The target is a STAS/SEC14 domain-containing protein from Myxococcota.

Target sequence: MVTVENREGRLIEVRQTGRVTVEELQASFPVFQRILSSKRERFVMATDWRGMRVLDSKTSEFLLGIMRDKNDRIERQVLVMDPSAVMGLQVHRLFKDAGGESRAVFESPDQARAWLDGVLTPLEMGSLRRFLTAGMAA

Starting binder sequence: MEEKLTPEQDERYDILKDKLDEEGYKLAKKIFGEKLSPEAQDLFFAVMDIASDILYDFILSQN

Predicted structure:
């Protein structure tokens, strides 16, 4: 499952759960592009991978391609994941290989939110808090 | 992977895949050290891809 939403200002909220495929990433890509095209400013991305399975290499390489292509449009990305050594390895490799903009990964939603403090407006922060709370219920 | 698993097969695959990843990573660290080199990481994920494809096909064949 992949969802992409822009509910407040420059904040993009991405949730990925289960066994995510290239096909699912492709299906969500038009929404992502539409959001990026809606403003000239760079966006801030919150990505929730809690409940997502480790990606196979084909899918992670496809995602890496997207990340590299959109580096200029993303000011900062925070990622939240479940405690997992293998997922942690995958995320750190992905972020390293993508290069470019500021990216960080956390197991704590509170730390993820704190890392974006001063970057987001109060309305965007409120949306982020709701988004991260909704992921805990999943 | 061209054919789809049933919901029951999908759950079984996911459970086994998680265990495979966890045990494979423990083994990789035992062989190559706690901090895997980039090359060891590449090997680990390549082996996991192969093992996962075999697991998928095996579970699919149980249909």
């Amino acid at each position: 499952m992949v969802t992409v939403e822009n509910r407040e200002g420059r904040l993009i909220e991405v949730r990925q759960t289960g066994r995510v495929t290239v096909e699912e990433l492709q299906a969500s890509f038009p929404v992502f592009q539409r959001i990026l095209s809606s403003k000239r400013e760079r966006f801030v991305m919150a990505t929730d991978w809690r409940g997502m399975r480790v990606l196979d290499s084909k899918t992670s390489e496809f995602l890496l391609g997207i990340m590299r292509d959109k580096n200029d449009r993303i000011e900062r990305q925070v990622l939240v994941m479940d405690p997992s050594a293998v997922m942690g390895l995958q995320v750190h490799r992905l972020f390293k290989d993508a290069g470019g903009e500021s990216r960080a990964v956390f197991e704590s939603p509170d730390q993820a939110r704190a890392w974006l403090d001063g970057v987001l407006t109060p309305l965007e922060m409120g949306s982020l808090r709701r988004f991260l709370t909704a992921g805990m219920a999943a | 992977m061209e054919e789809k698993l049933t919901p029951e097969q999908d759950e079984r695959y996911d459970i086994l895949k998680d265990k495979l990843d966890e045990e494979g990573y423990k083994l990789a660290k035992k062989i190559f050290g706690e901090k895997l080199s980039p090359e060891a990481q590449d090997l680990f994920f390549a082996v996991m891809d192969i093992a996962s494809d075999i697991l998928y096909d095996f579970i699919l064949s149980q249909n």

All structures and all changes in binding described here come from computation, and none has been measured.

What happens when the binder's second helix takes P to L at position 38, F to L at position 45 and D to N at position 49? The design ranks far worse than the starting sequence, which remains the template, the best design so far. In the template, P38 grazes target R93, F45 rests against target L89, Q90 and R93, and D49 hydrogen-bonds to target S57. The variant cannot be placed reliably on the target, and no single swap can be blamed.

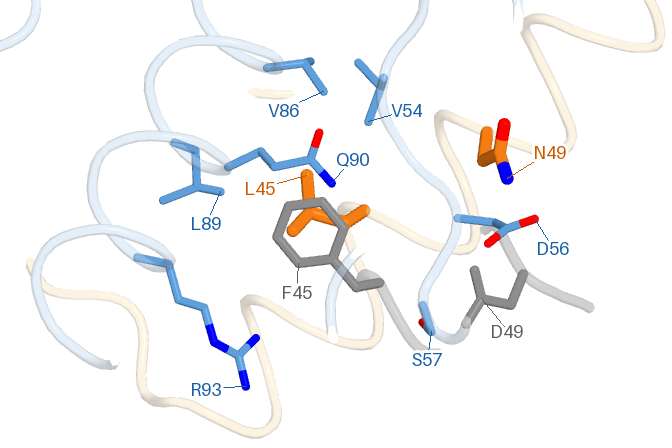
F to L at position 45 and D to N at position 49, with old side chains gray, new ones orange, and target residues, including S57, L89, Q90 and R93, blue. Dashes in these pictures mark polar contacts in a single prediction; the text follows the consensus of the predictions, so the two can differ.

What does F to Y at position 44, in the second helix, do? Predicted affinity is about the same, and the template stays. F44 touches target V86 and L89, while Y44, with its added hydroxyl, keeps only V86. This position's contact with L89 seems dispensable.

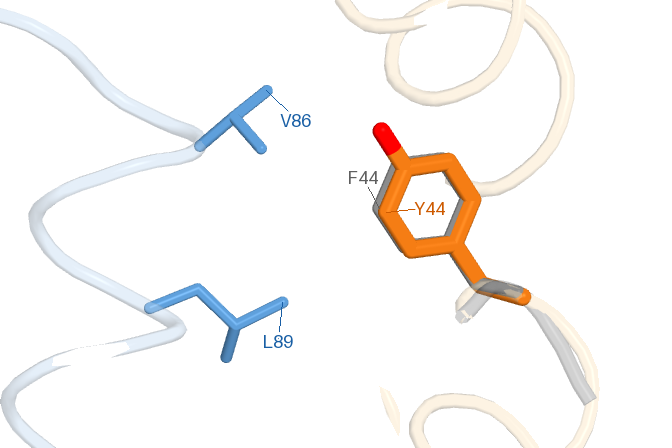
F to Y at position 44, beside target V86 and L89.

How does P to D at position 38 fare? It ranks better and becomes the template. Where proline only brushed target R93, D38 lies against it, makes a backbone hydrogen bond with it and forms a salt bridge to target K96. Binder Q41 and F45 stop packing against R93, but an acid beside these basic residues appears to be worth the trade.

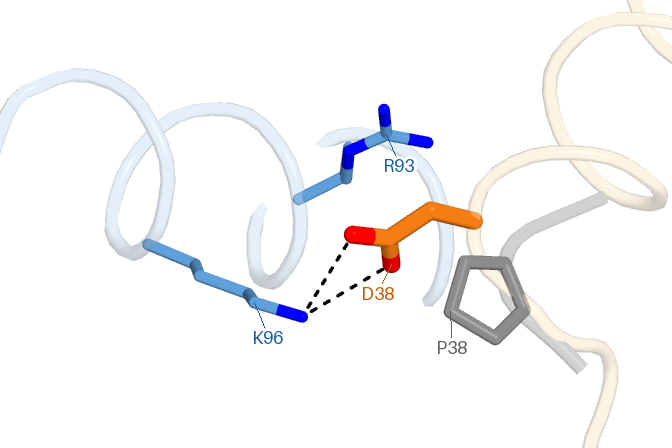
P to D at position 38, with target R93 and K96.

What follows from K to P at position 4, D to N at position 14 and M to H at position 48? This is a far poorer predicted binder. Position 4, in a loop, has no lasting contact either way, and H48 in the second helix gains one with target V54. In the first helix, N14 replaces salt bridges to target R19 and R53 with a hydrogen bond to R53. Binder D10 and Y13 shift from R19 to R53, and binder D18 loses its bridge to R53. This rearrangement may be costly, though the swaps are not separated.

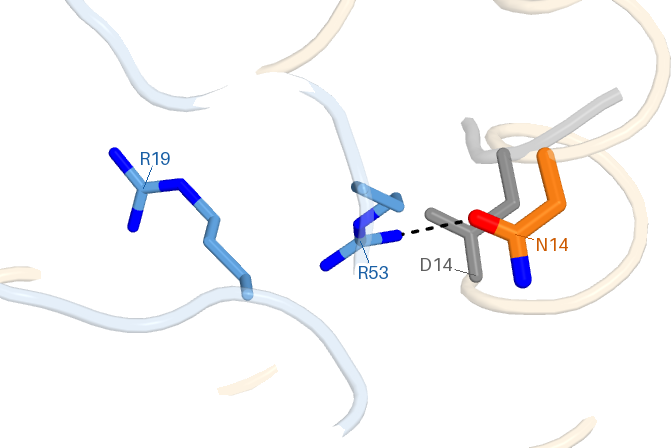
D to N at position 14, with target R19 and R53.

What about D to S at position 21, in the first helix? The swap is predicted to destabilize the complex greatly. Both side chains touch target V86, and packing against target R93 passes from binder D38 to Q41. These small differences do not explain so large a drop.

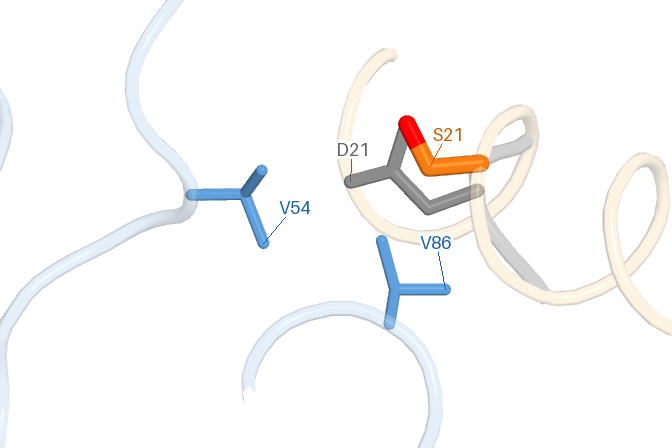
D to S at position 21, near target V54 and V86.

How do Y to W at position 25, Q to K at position 41 and D to W at position 49 work together? Predicted affinity is far lower. In the template, Y25 of the first helix covers target A85, V86 and L89, while Q41 of the second touches L89 and hydrogen-bonds to target R93. The variant has no dependable bound structure. A lysine near R93, or a bulky ring replacing the partner of target S57, could be responsible.

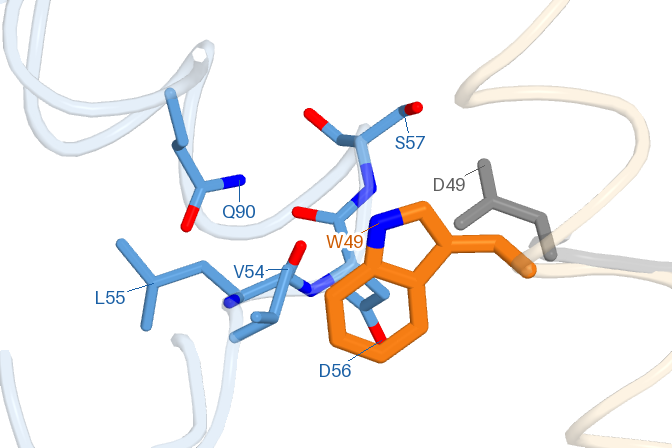
D to W at position 49, laid onto the earlier design's pose near target V54, D56 and S57.

Does D to E at position 10, in the first helix, matter? The design ranks about level with the template and is not kept. Either acid forms a salt bridge with target R19, so the extra length seems tolerated, although binder D14 loses its own bridge to R19.

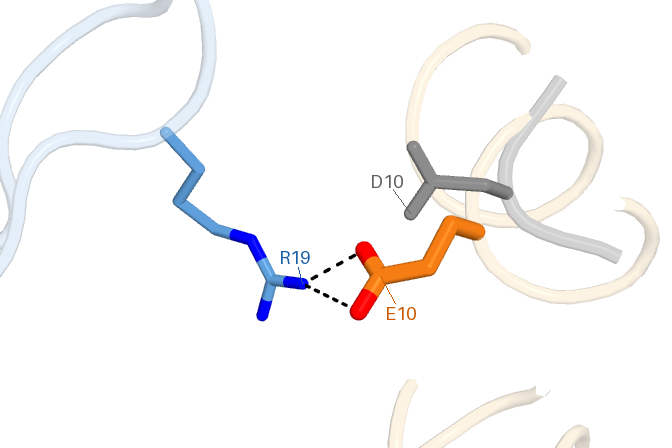
D to E at position 10, with target R19.

What comes of D to G at position 21, F to Y at position 44 and D to N at position 49? The design ranks far worse. The old residues meet target V86, L89 and S57, but the new complex is too uncertain to read. Since Y44 alone was neutral on the starting binder, suspicion falls on the glycine, which tends to loosen helices, and on the lost charge beside S57.

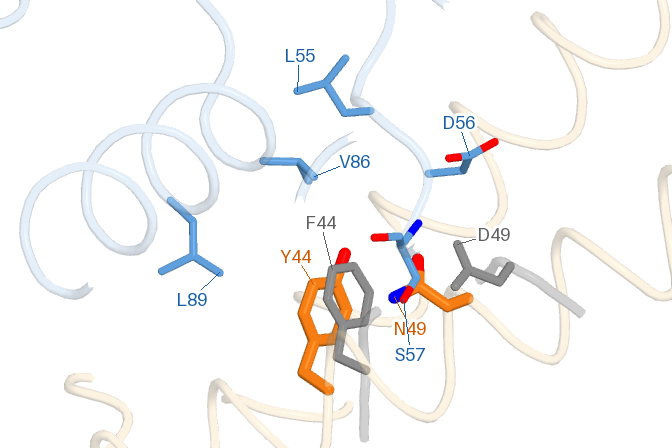
D to N at position 49 and F to Y at position 44, with target S57, V86 and L89.

And D to N at position 14 with F to L at position 44 and F to H at position 45? Together they make a much poorer predicted binder, for which no trustworthy placement emerges. The swaps remove an acid that paired with target R19 and R53, along with both phenyl rings around target L89, and any of these losses may contribute.

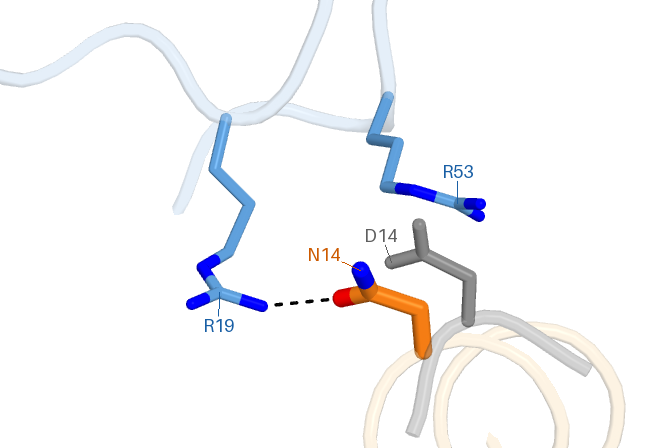
D to N at position 14, shown beside target R19 and R53.

What does D to L at position 49 do alone? Predicted affinity falls steeply. D49 hydrogen-bonds to target S57, including its backbone, which a leucine side chain cannot do, and the variant finds no convincing fit. This polar anchor therefore looks important, and its loss may also underlie the earlier results involving position 49.

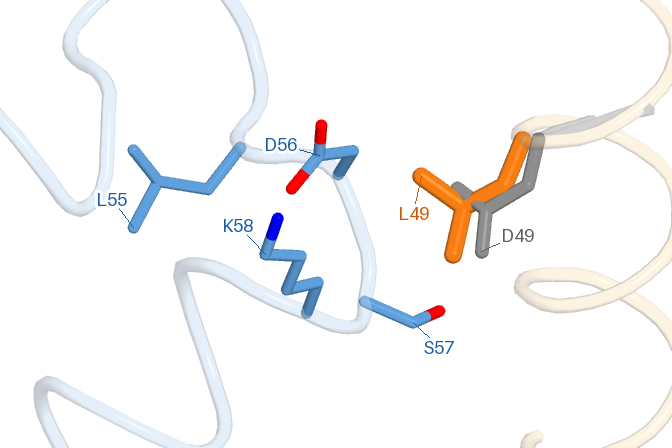
D to L at position 49, overlaid on the earlier design's pose by target D56, S57 and K58.

Where do D to N at position 14, D to S at position 21 and A to F at position 28, all in the first helix, leave the design? It ranks worse. N14 hydrogen-bonds to target R19 and touches target R53, but the salt bridges are gone. S21 only skims target V86, and position 28 makes no steady contact before or after. At target R93, binder D38 loses its packing and backbone hydrogen bond, while binder Q41 and F45 regain packing. It is unclear why the drop is smaller than with S21 alone.

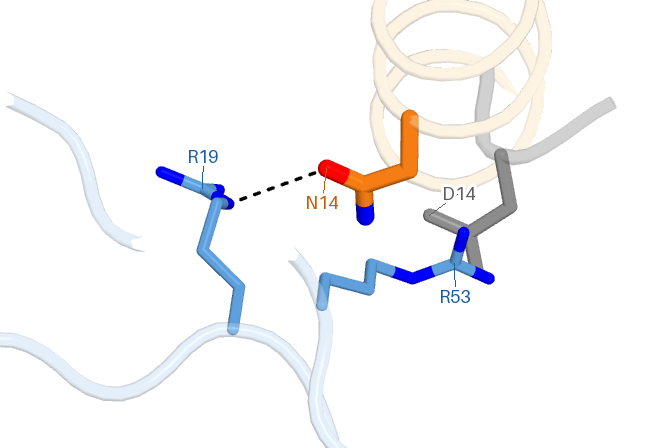
Target R19 and R53 around the swap of D to N at position 14.

What is the effect of D to E at position 38? It is predicted to destabilize the complex. E38 keeps the salt bridge to target K96 but gives up the packing and backbone hydrogen bond with target R93. The charge is unchanged, so the shorter acid apparently fits this spot better.

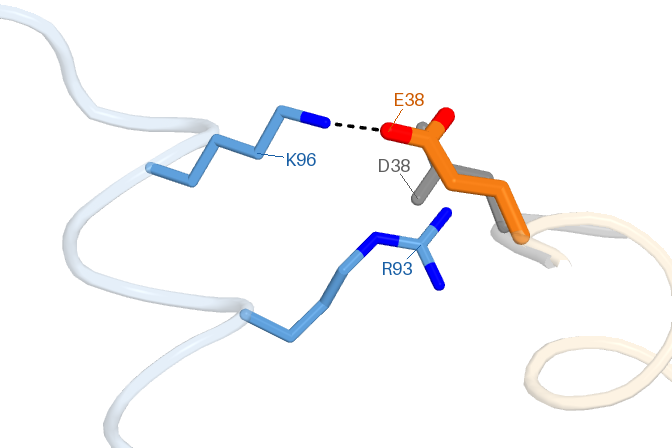
D to E at position 38, with target R93 and K96.

What if D to E at position 38 comes with Y to F at position 13 and Q to N at position 41? Predicted affinity is lower than the template's. In the first helix, F13 leans on target R19 as tyrosine did. Here E38 retains the contacts with target R93 and K96 but sits near the like charge of target D97. The shorter N41 still touches target L89 but loses the hydrogen bond to R93. Either the repulsion or the missing bond could matter.

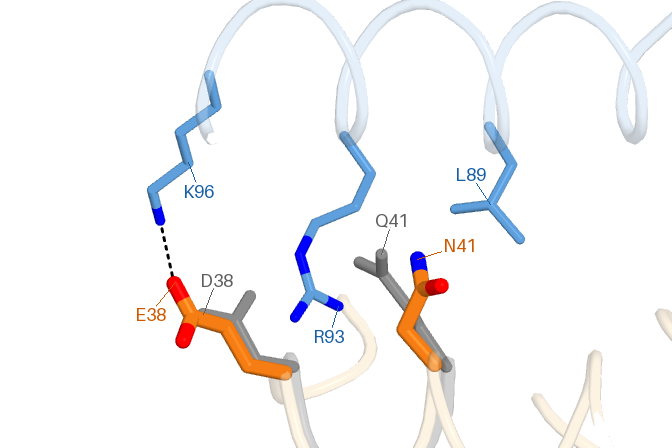
D to E at position 38 and Q to N at position 41, with target L89, R93 and K96.

How does the binder respond to D to N at position 38, Q to L at position 41 and D to E at position 49? It ranks far worse, and its position on the target is unresolved. The swaps remove the charge facing target K96 and a side-chain hydrogen bond to target R93, and lengthen the acid at target S57. Keeping a negative charge at position 49 is not enough in this combination.

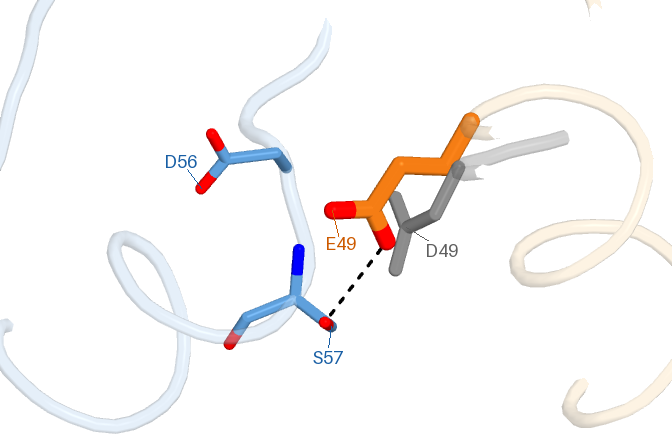
D to E at position 49, with target D56 and S57.

What results from D to N at position 14, K to E at position 17 and Y to L at position 25, all in the first helix? The design is a better predicted binder, and all three swaps enter the template. K17 had no stable contact, whereas E17 forms a salt bridge with target R53. N14 gives up its salt bridges but still lies against R53 and makes a backbone hydrogen bond with it. L25 keeps target A85 and V86 and lets go of L89. The new acid may compensate for the one removed, but no swap can be credited alone.

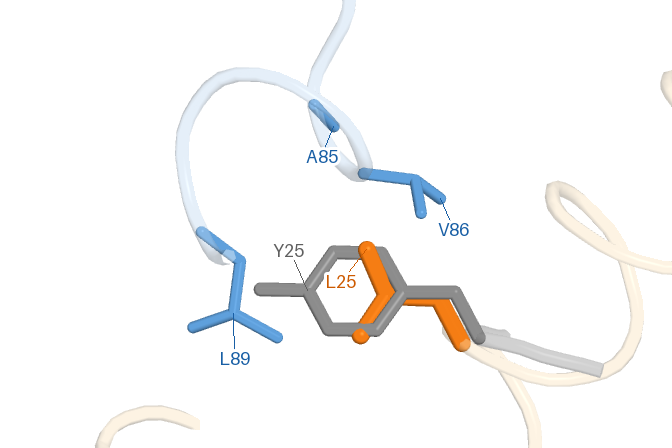
Y to L at position 25, with target A85, V86 and L89.

Does Y to L at position 13 make a difference? Predicted affinity is essentially unchanged, so the template keeps Y13. Leucine also rests against target R19, and binder E17 gains a salt bridge to that arginine. An aromatic ring seems unnecessary here.

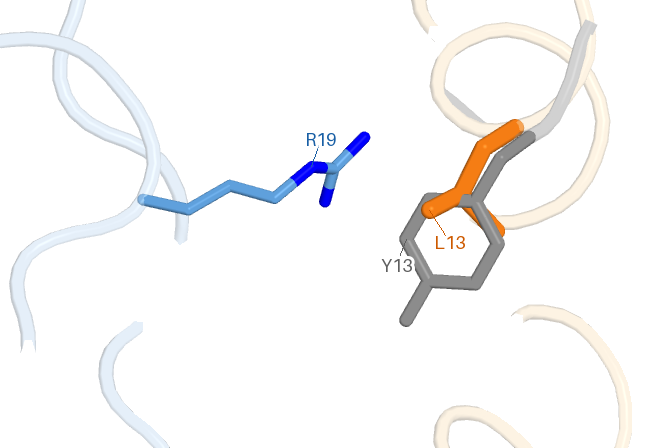
Y to L at position 13, next to target R19.

How does L to R at position 25 turn out? It is predicted to destabilize the complex severely. L25 sits against target A85 and V86, and with arginine no credible binding arrangement is found. A long, charged side chain probably suits this nonpolar patch poorly.

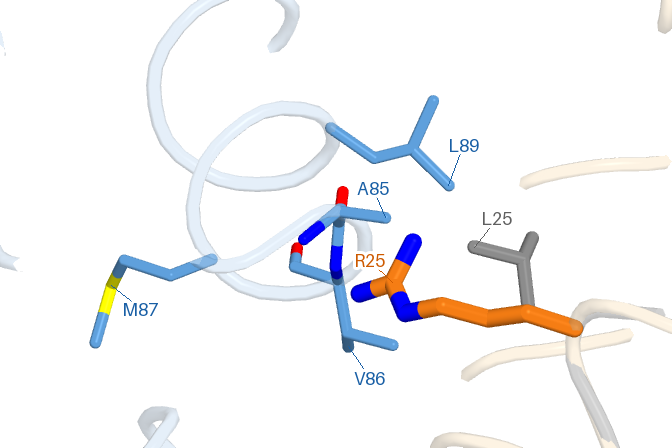
L to R at position 25, placed on the earlier design's pose near target A85, V86, M87 and L89.

What does D to S at position 21 do on the present template? It ranks better and is carried forward, although the same swap ranked far worse earlier. Both residues touch target V86, so the contacts do not explain the reversal. One possibility involves binder position 17, a helical turn away: D21 may have been attracted to K17 but repelled by E17.

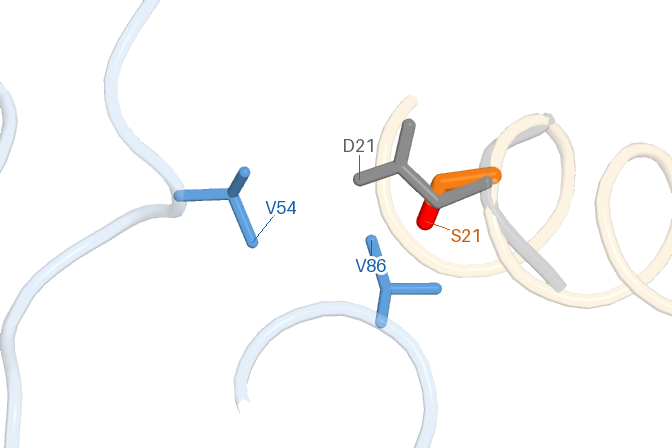
D to S at position 21, with target V54 and V86.

What happens with E to L at position 17? Predicted affinity is lower, and the template keeps E17. The salt bridge to target R53 disappears, leucine finds no lasting contact, and binder D38 loses a salt bridge to target R93. This single swap suggests that the acid at position 17 contributes in its own right.

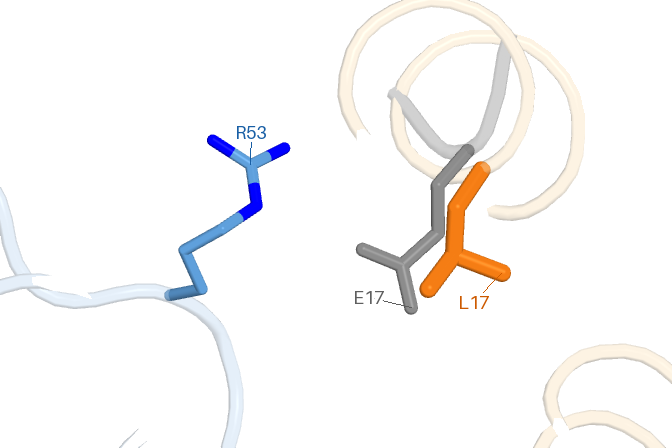
E to L at position 17, with target R53.

The best design overall ranks far better than the start and has a confidently predicted interface. It carries D to N at position 14, K to E at position 17, D to S at position 21, Y to L at position 25 and P to D at position 38.

Final binder sequence: MEEKLTPEQDERYNILEDKLSEEGLKLAKKIFGEKLSDEAQDLFFAVMDIASDILYDFILSQN

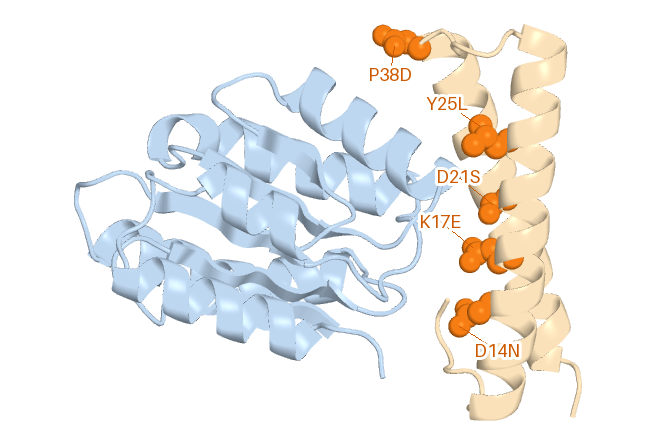
The whole final complex, with the target pale blue, the binder pale orange and the side chains that differ from the start as orange spheres.

The predictions favor a binder that meets this target's basic residues with acids and covers its nonpolar helical patch. On the binder's first helix, D10, E17 and D18 pair with target R19 or R53, N14 hydrogen-bonds to both, and Y13 lies against R19. Position 10 accepts either acid, and position 13 accepts leucine. On the second helix, D38 and D42 engage target R93, with D38 also reaching K96 and preferred over glutamate. Binder L25, F44 and F45 cover target A85, V86 and L89, while Q41 touches L89 and hydrogen-bonds to R93.

Binder D49 is best kept against target S57: every design replacing it ranks far worse, though only leucine is tested alone. The predictions also disfavor arginine at position 25 and leucine in place of the acid at position 17. Serine at position 21 is favored only once N14, E17 and L25 are present, so a swap's result on one template may not carry over to another.